The surface this minibinder covered was made of an exposed β-strand, the helices beside it and a tryptophan on a nearby loop. It belonged to a VRR-NUC domain-containing protein from Sphingomonadaceae. Every structure and every effect on binding described here was predicted by computer, not measured.

Target sequence: MTHGELVNKLLLAVTPFGLAWPNATGCAKVEGRMLRYGLPGSADILACVGGRMIGIEAKVGRDAWRPKQRAFADALTRAGGTYILARSTDGTGDDAVTATLEAIHGC

Starting binder, 72 residues: MKVVAQYFDSKNAKKLLKEIEFETDDLDVMKAVMRSPVEIDGKIYGATGHAIELNPKDGPAYLYVFVKLIQN

Predicted structure:
């Protein structure tokens, strides 16, 4: 499965328990200029569950966890939030969904 | 399940300072580990942040802990 498919699957799994949305980061070309948007390294999904701020980083297979993503995880959890690295290795995303929901419950 | 805790410098997120392995199925034990001070090369470090990567099939679970030297 693609990274985007995994993100969408995780969103659908989390939304019954609170507010969740895809966190867009990157660059866009607007009228010939590059516009940077979002916080670099921030999680693929942001959520609020039971009043807790949650970041979920989706990884497919052996995709690396980048230094800016690690820095965001440190900052988020220092601020009292929860950061989950949701990896799927079975091509379905069911493993990542199960792991993510277990981690959310443990918060 | 097997749990791998990896400790990273909060000032340099690429720098792995220590890795330990243990076994537990108890998420509360994992949370306690991620929040506890740790000794690295004779110095005491405090946890500043973390990330969790559970693996419900074949493990291991990974606990990623960011740490800062506790100054005396």
């Amino acid at each position: 499965m693609t990274h985007g498919e995994l993100v969408n699957k995780l969103l659908l799994a989390v939304t019954p328990f609170g507010l969740a949305w895809p966190n867009a980061t990157g660059c866009a070309k607007v009228e010939g200029r590059m516009l940077r948007y979002g916080l670099p390294g921030s999680a693929d999904i942001l959520a609020c569950v039971g009043g807790r701020m949650i970041g979920i980083e989706a990884k497919v297979g052996r995709d690396a966890w980048r230094p800016k993503q690690r820095a965001f995880a440190d900052a988020l959890t220092r601020a009292g939030g929860t950061y989950i690295l949701a990896r799927s290795t079975d091509g379905t995303g069911d493993d990542a969904v199960t792991a993510t929901l277990e981690a959310i419950h443990g918060c | 399940m097997k749990v791998v805790a990896q400790y990273f410098d909060s000032k340099n997120a690429k720098k792995l300072l220590k890795e330990i392995e243990f076994e537990t199925d108890d998420l509360d034990v994992m949370k306690a580990v991620m929040r506890s001070p740790v000794e690295i090369d004779g110095k005491i470090y405090g946890a500043t942040g973390h990330a969790i990567e559970l693996n419900p099939k074949d493990g291991p679970a990974y606990l990623y802990v960011f740490v800062k030297l506790i100054q005396n």

Each variant was built on the best design so far, called the reference, and compared with it.

## Variant 1: Ser10Glu

Ser10, in a binder loop, only grazed the target's Asp74 and Arg78. With Ser10Glu, the binder was predicted to bind far less avidly. No reliable pose emerged, but a longer, negatively charged side chain may have been unwelcome beside Asp74.

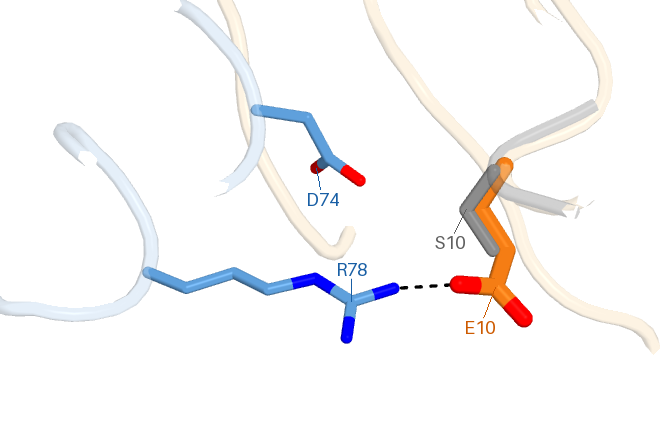
Ser10Glu beside target Asp74 and Arg78, with the old side chain in gray, the new one in orange and target residues in blue. Dashes in these pictures mark polar contacts in a single prediction; only those that persist from model to model count as bonds in the text.

## Variant 2: Leu27His + Ala51Phe

Leu27, on the binder's first helix, rested against target Gly106, while Ala51, on its fourth strand, nestled against target Trp65 and Tyr83. Scored against the target, the pair showed a large loss in predicted affinity. The binder could not be placed with confidence. Phenylalanine may have overfilled a space suited to alanine, though neither substitution was tested alone.

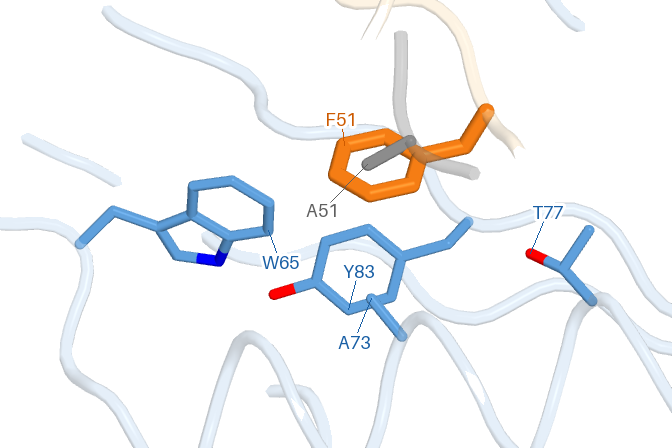
Ala51Phe with target Trp65, Ala73, Thr77 and Tyr83.

## Variant 3: Thr48Tyr

Thr48, also on the binder's fourth strand, hydrogen-bonded to target Asp74. Put simply, Thr48Tyr made the modelled binder stick less tightly. Its pose was uncertain. Tyrosine carries its hydroxyl much farther from the backbone, so it probably could not reproduce threonine's bond.

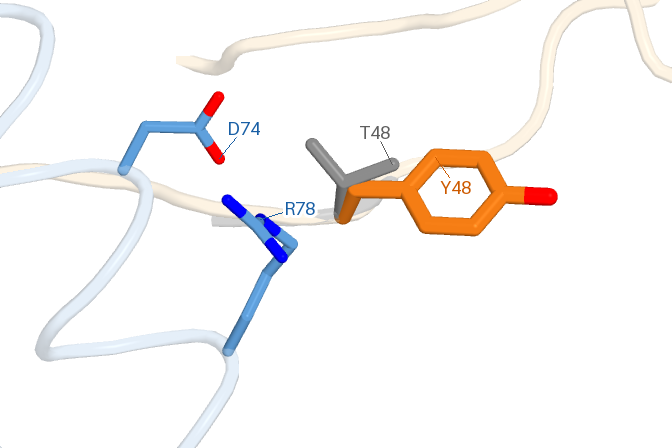
Thr48Tyr with target Asp74 and Arg78.

## Variant 4: Phe66Trp

Phe66, on the binder's fifth strand, sat among target Trp65, Arg70, Ala73 and Asp74. Benchmarked against the reference, Phe66Trp ranked far lower for predicted binding. There was no dependable complex to inspect, but the larger double ring may not have fitted this site.

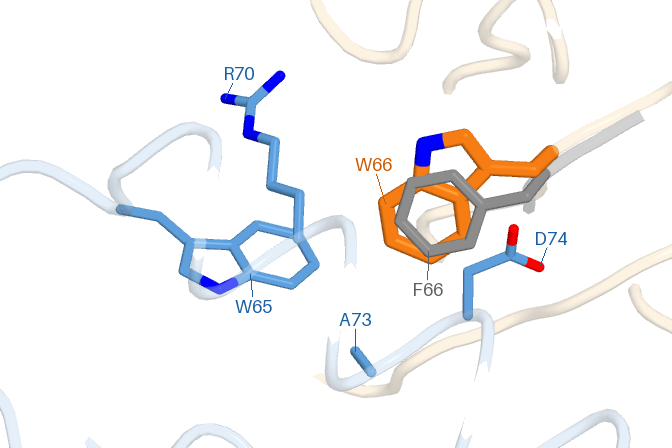
Phe66Trp among target Trp65, Arg70, Ala73 and Asp74.

## Variant 5: Asn55Ser

Asn55, in a binder loop, had no lasting contact with the target. As I read the prediction, Asn55Ser was a gain for binding, and it became the new reference. The serine just brushed target Ala99 and Glu102, while elsewhere binder Ser10 gained a hydrogen bond to target Arg78. The local contacts hardly explained the gain; perhaps the smaller residue let the loop settle better.

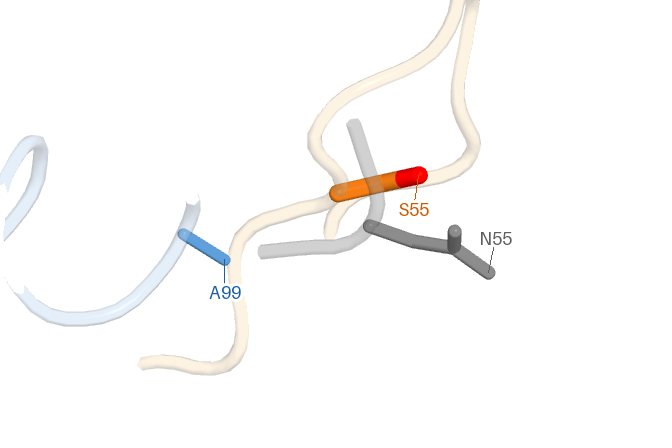
Asn55Ser near target Ala99.

## Variant 6: Glu53Ile

Glu53, on the binder's fourth strand, lay against target Leu85 and formed a salt bridge with Arg87. When Glu53Ile was compared with the reference, its computed binding was judged far worse. No trustworthy pose was found. Isoleucine could offer a greasy surface to Leu85 but no charge to Arg87, making the missing salt bridge a likely cause.

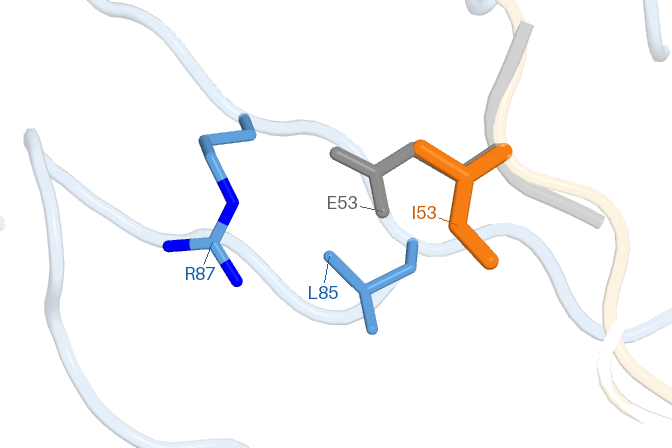
Glu53Ile, laid onto the earlier design's pose, with target Leu85 and Arg87.

## Variant 7: Phe8Tyr + Ser10Met

Phe8, on the binder's first strand, leaned on target Arg70, and Ser10 now hydrogen-bonded to target Asp74 and Arg78. With both substitutions, the binder was expected to bind far less avidly. Its placement was unresolved. Methionine, like glutamate earlier, may have been too long for position 10, but the tyrosine could also have contributed.

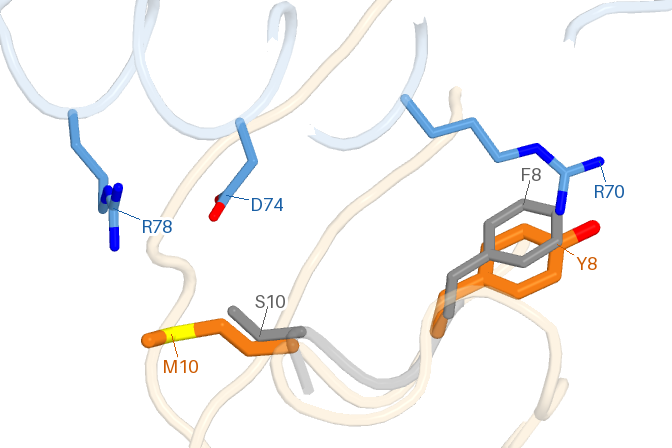
Phe8Tyr and Ser10Met with target Arg70, Asp74 and Arg78.

## Variant 8: Phe8Gly + Ala13Gln

Binder Phe8 and the loop residue Ala13 both touched target Arg70, and Ala13 also made a backbone hydrogen bond to it. Against the target, this variant registered a large loss in computed affinity. It yielded no convincing pose. Glycine removed an aromatic ring and may have loosened the strand, although its effect could not be separated from glutamine's.

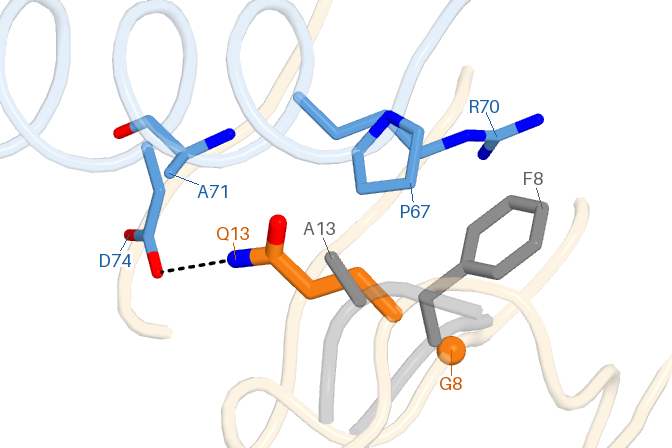
Phe8Gly and Ala13Gln with target Pro67, Arg70, Ala71 and Asp74.

## Variant 9: Lys31Ile + Phe66Lys

Lys31, on the binder's first helix, hydrogen-bonded to the backbone of target Gly106, and Phe66 occupied its site beside target Trp65 and Arg70. In short, the pair made the binder stick far less tightly in the prediction. No clear arrangement emerged. Isoleucine's side chain could not donate a hydrogen bond and lysine lacked the ring, so either or both could have been responsible.

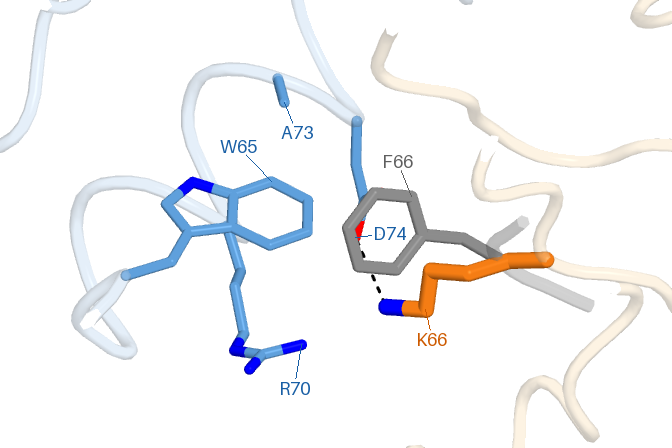
Phe66Lys with target Trp65, Arg70, Ala73 and Asp74.

## Variant 10: Ile52Tyr

Ile52 joined the binder's fourth strand to the target's strand through backbone hydrogen bonds with Tyr83 and Leu85, and it also touched Ile84. Set against the reference, Ile52Tyr ranked about equally for predicted binding and was not kept. Tyrosine preserved the backbone bonds and traded contact with Ile84 for target Thr82 and Cys107. The position was probably tolerant because the strand pairing ran through the main chain.

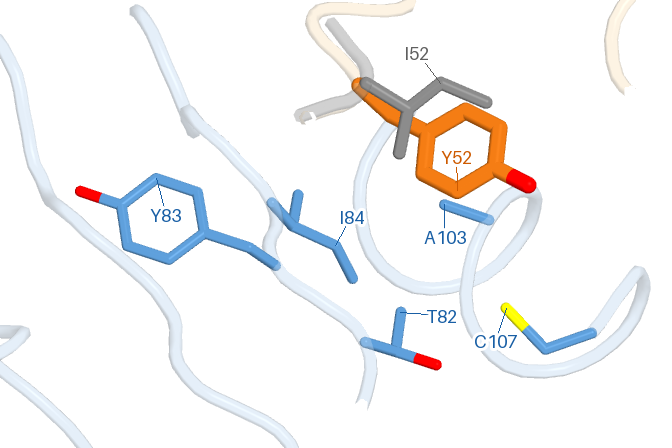
Ile52Tyr with target Thr82, Tyr83, Ile84, Ala103 and Cys107.

## Variant 11: Leu54Met

Leu54, in a binder loop, pressed against Glu102 and Ala103 on a target helix. To my eye, the computed result for Leu54Met was a large loss for binding. With no firm pose, the cause stayed unclear, but branched leucine may have matched this patch better than the longer, more flexible methionine.

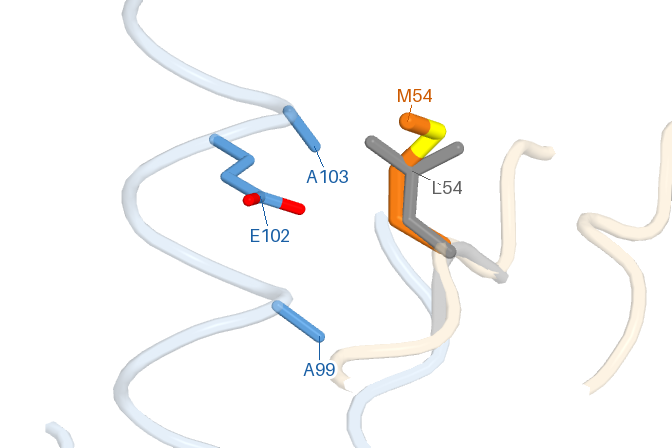
Leu54Met with target Ala99, Glu102 and Ala103.

## Variant 12: Ile52Met + Phe66Val

Binder Ile52 paired with target Tyr83 and Leu85, while Phe66 lay between target Trp65 and the adjoining helix. The variant was weighed against the reference, and its predicted binding was judged far worse. It could not be positioned reliably. Since position 52 had accepted tyrosine, suspicion fell on valine being too small at 66, though methionine was not ruled out.

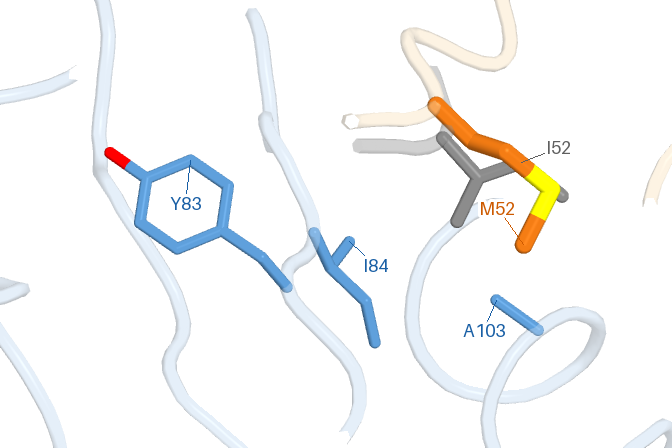
Ile52Met with target Tyr83, Ile84 and Ala103.

## Variant 13: Phe66Lys

This time lysine was the only substitution, replacing the binder ring that touched target Trp65, Arg70, Ala73 and Asp74. With Phe66Lys, the binder was predicted to hold the target far less avidly. Again no credible pose appeared, so this substitution was damaging even without Lys31Ile. It probably gave up aromatic packing while bringing a positive charge near Arg70.

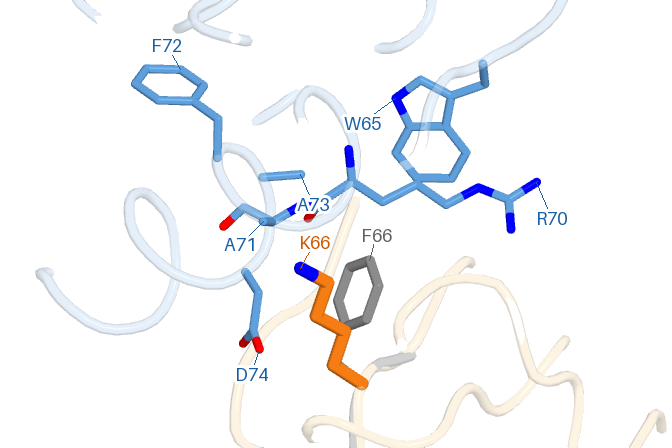
Phe66Lys, laid onto the earlier design's pose, with target residues including Trp65, Arg70, Ala73 and Asp74.

## Variant 14: Ala13Leu + Pro56Ala

In separate binder loops, Ala13 met target Arg70, and Pro56 rested on target Asp95 and Thr98. Scored against the target, the pair brought a gain in predicted affinity, and both substitutions joined Asn55Ser in the reference.

Leu13 kept the backbone bond and packing with Arg70 and also reached target Ala71, while Ala56 retained proline's contacts. Binder Lys14 and Thr48 gained packing against target Arg70 and Arg78, respectively, but binder Phe8 lost touch with Arg70 and Ser10 lost its hydrogen bonds. Leucine's added nonpolar surface was a plausible contributor, though neither substitution could be credited alone.

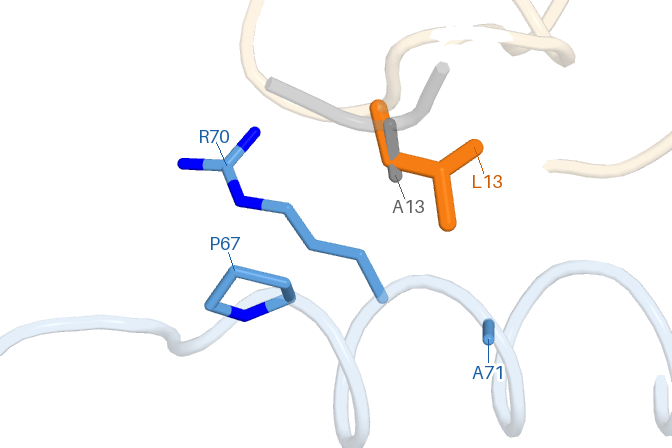
Ala13Leu with target Pro67, Arg70 and Ala71.

## Variant 15: Lys57His

Lys57, in a binder loop, had formed a salt bridge with target Asp90 in the starting design but had no persistent contact in the reference. The way I saw it, Lys57His was a non-event for predicted binding, and lysine stayed. Histidine found no steady partner either, which probably explained why so little changed.

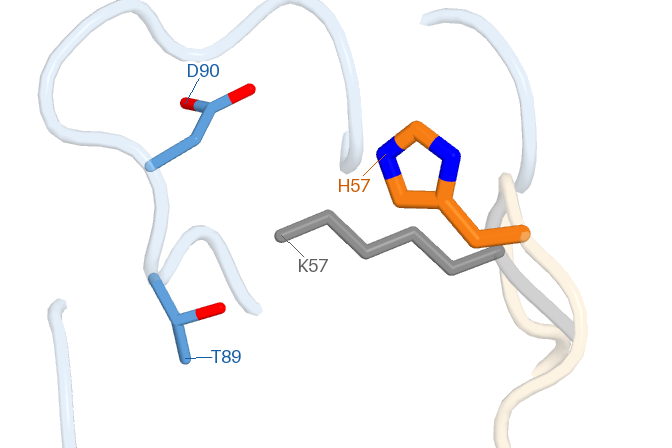
Lys57His near target Thr89 and Asp90.

## Variant 16: Leu13Met

Binder Leu13 lay against target Arg70 and Ala71, with a backbone hydrogen bond to Arg70. Leu13Met was scored against the reference, and its predicted binding was judged far better, so it was kept.

Methionine preserved those contacts and extended them to target Pro67 and Asp74. Binder Phe8 returned to Arg70 and Phe66 regained target Ala73, while Lys14 let go of Arg70. The flexible, unbranched side chain probably followed the helix surface more closely than leucine could.

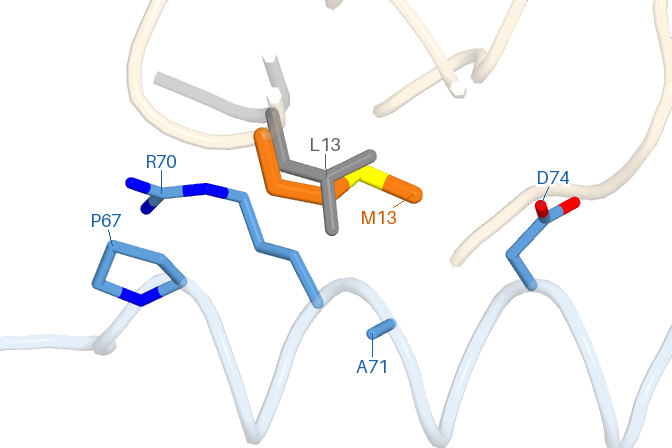
Leu13Met with target Pro67, Arg70, Ala71 and Asp74.

## What the target wanted

The best design carried Ala13Met + Asn55Ser + Pro56Ala. It ranked far above the start for predicted binding, and its interface was modelled with confidence.

Final binder: MKVVAQYFDSKNMKKLLKEIEFETDDLDVMKAVMRSPVEIDGKIYGATGHAIELSAKDGPAYLYVFVKLIQN

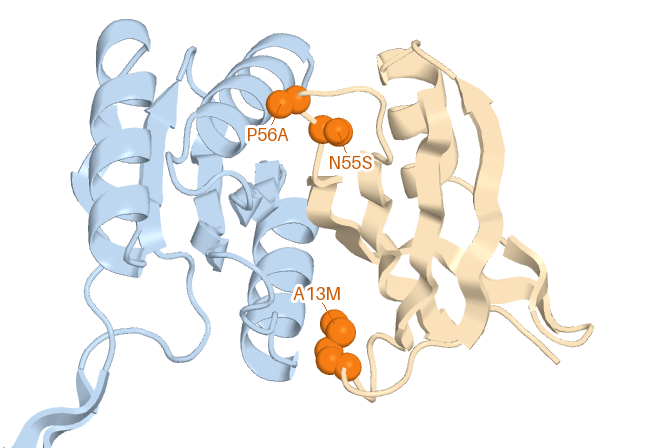
The whole final complex, with the target in pale blue, the binder in pale orange and side chains that differ from the start as orange spheres.

The predictions favored a binder whose fourth strand paired with target Tyr83 and Leu85 through the backbone of position 52, where isoleucine and tyrosine served about equally. Along that strand, they preferred a short hydrogen-bonding side chain at 48 for target Asp74 and an acidic one at 53 for Arg87. A small residue at 51 also seemed suitable, on the evidence of a paired substitution.

Around the strand, they favored phenylalanine at binder position 66 beside target Trp65, leucine at 54 against Glu102 and Ala103, and methionine at 13 along the helix bearing Arg70. Small residues suited loop positions 55 and 56, while 57 accepted lysine or histidine.

The substitutions to avoid, by these predictions, were tryptophan or lysine at 66, glutamate at 10, tyrosine at 48, isoleucine at 53 and methionine at 54. Binder Phe8, Leu27 and Lys31 were changed only in pairs that fared poorly, so keeping them was the cautious choice.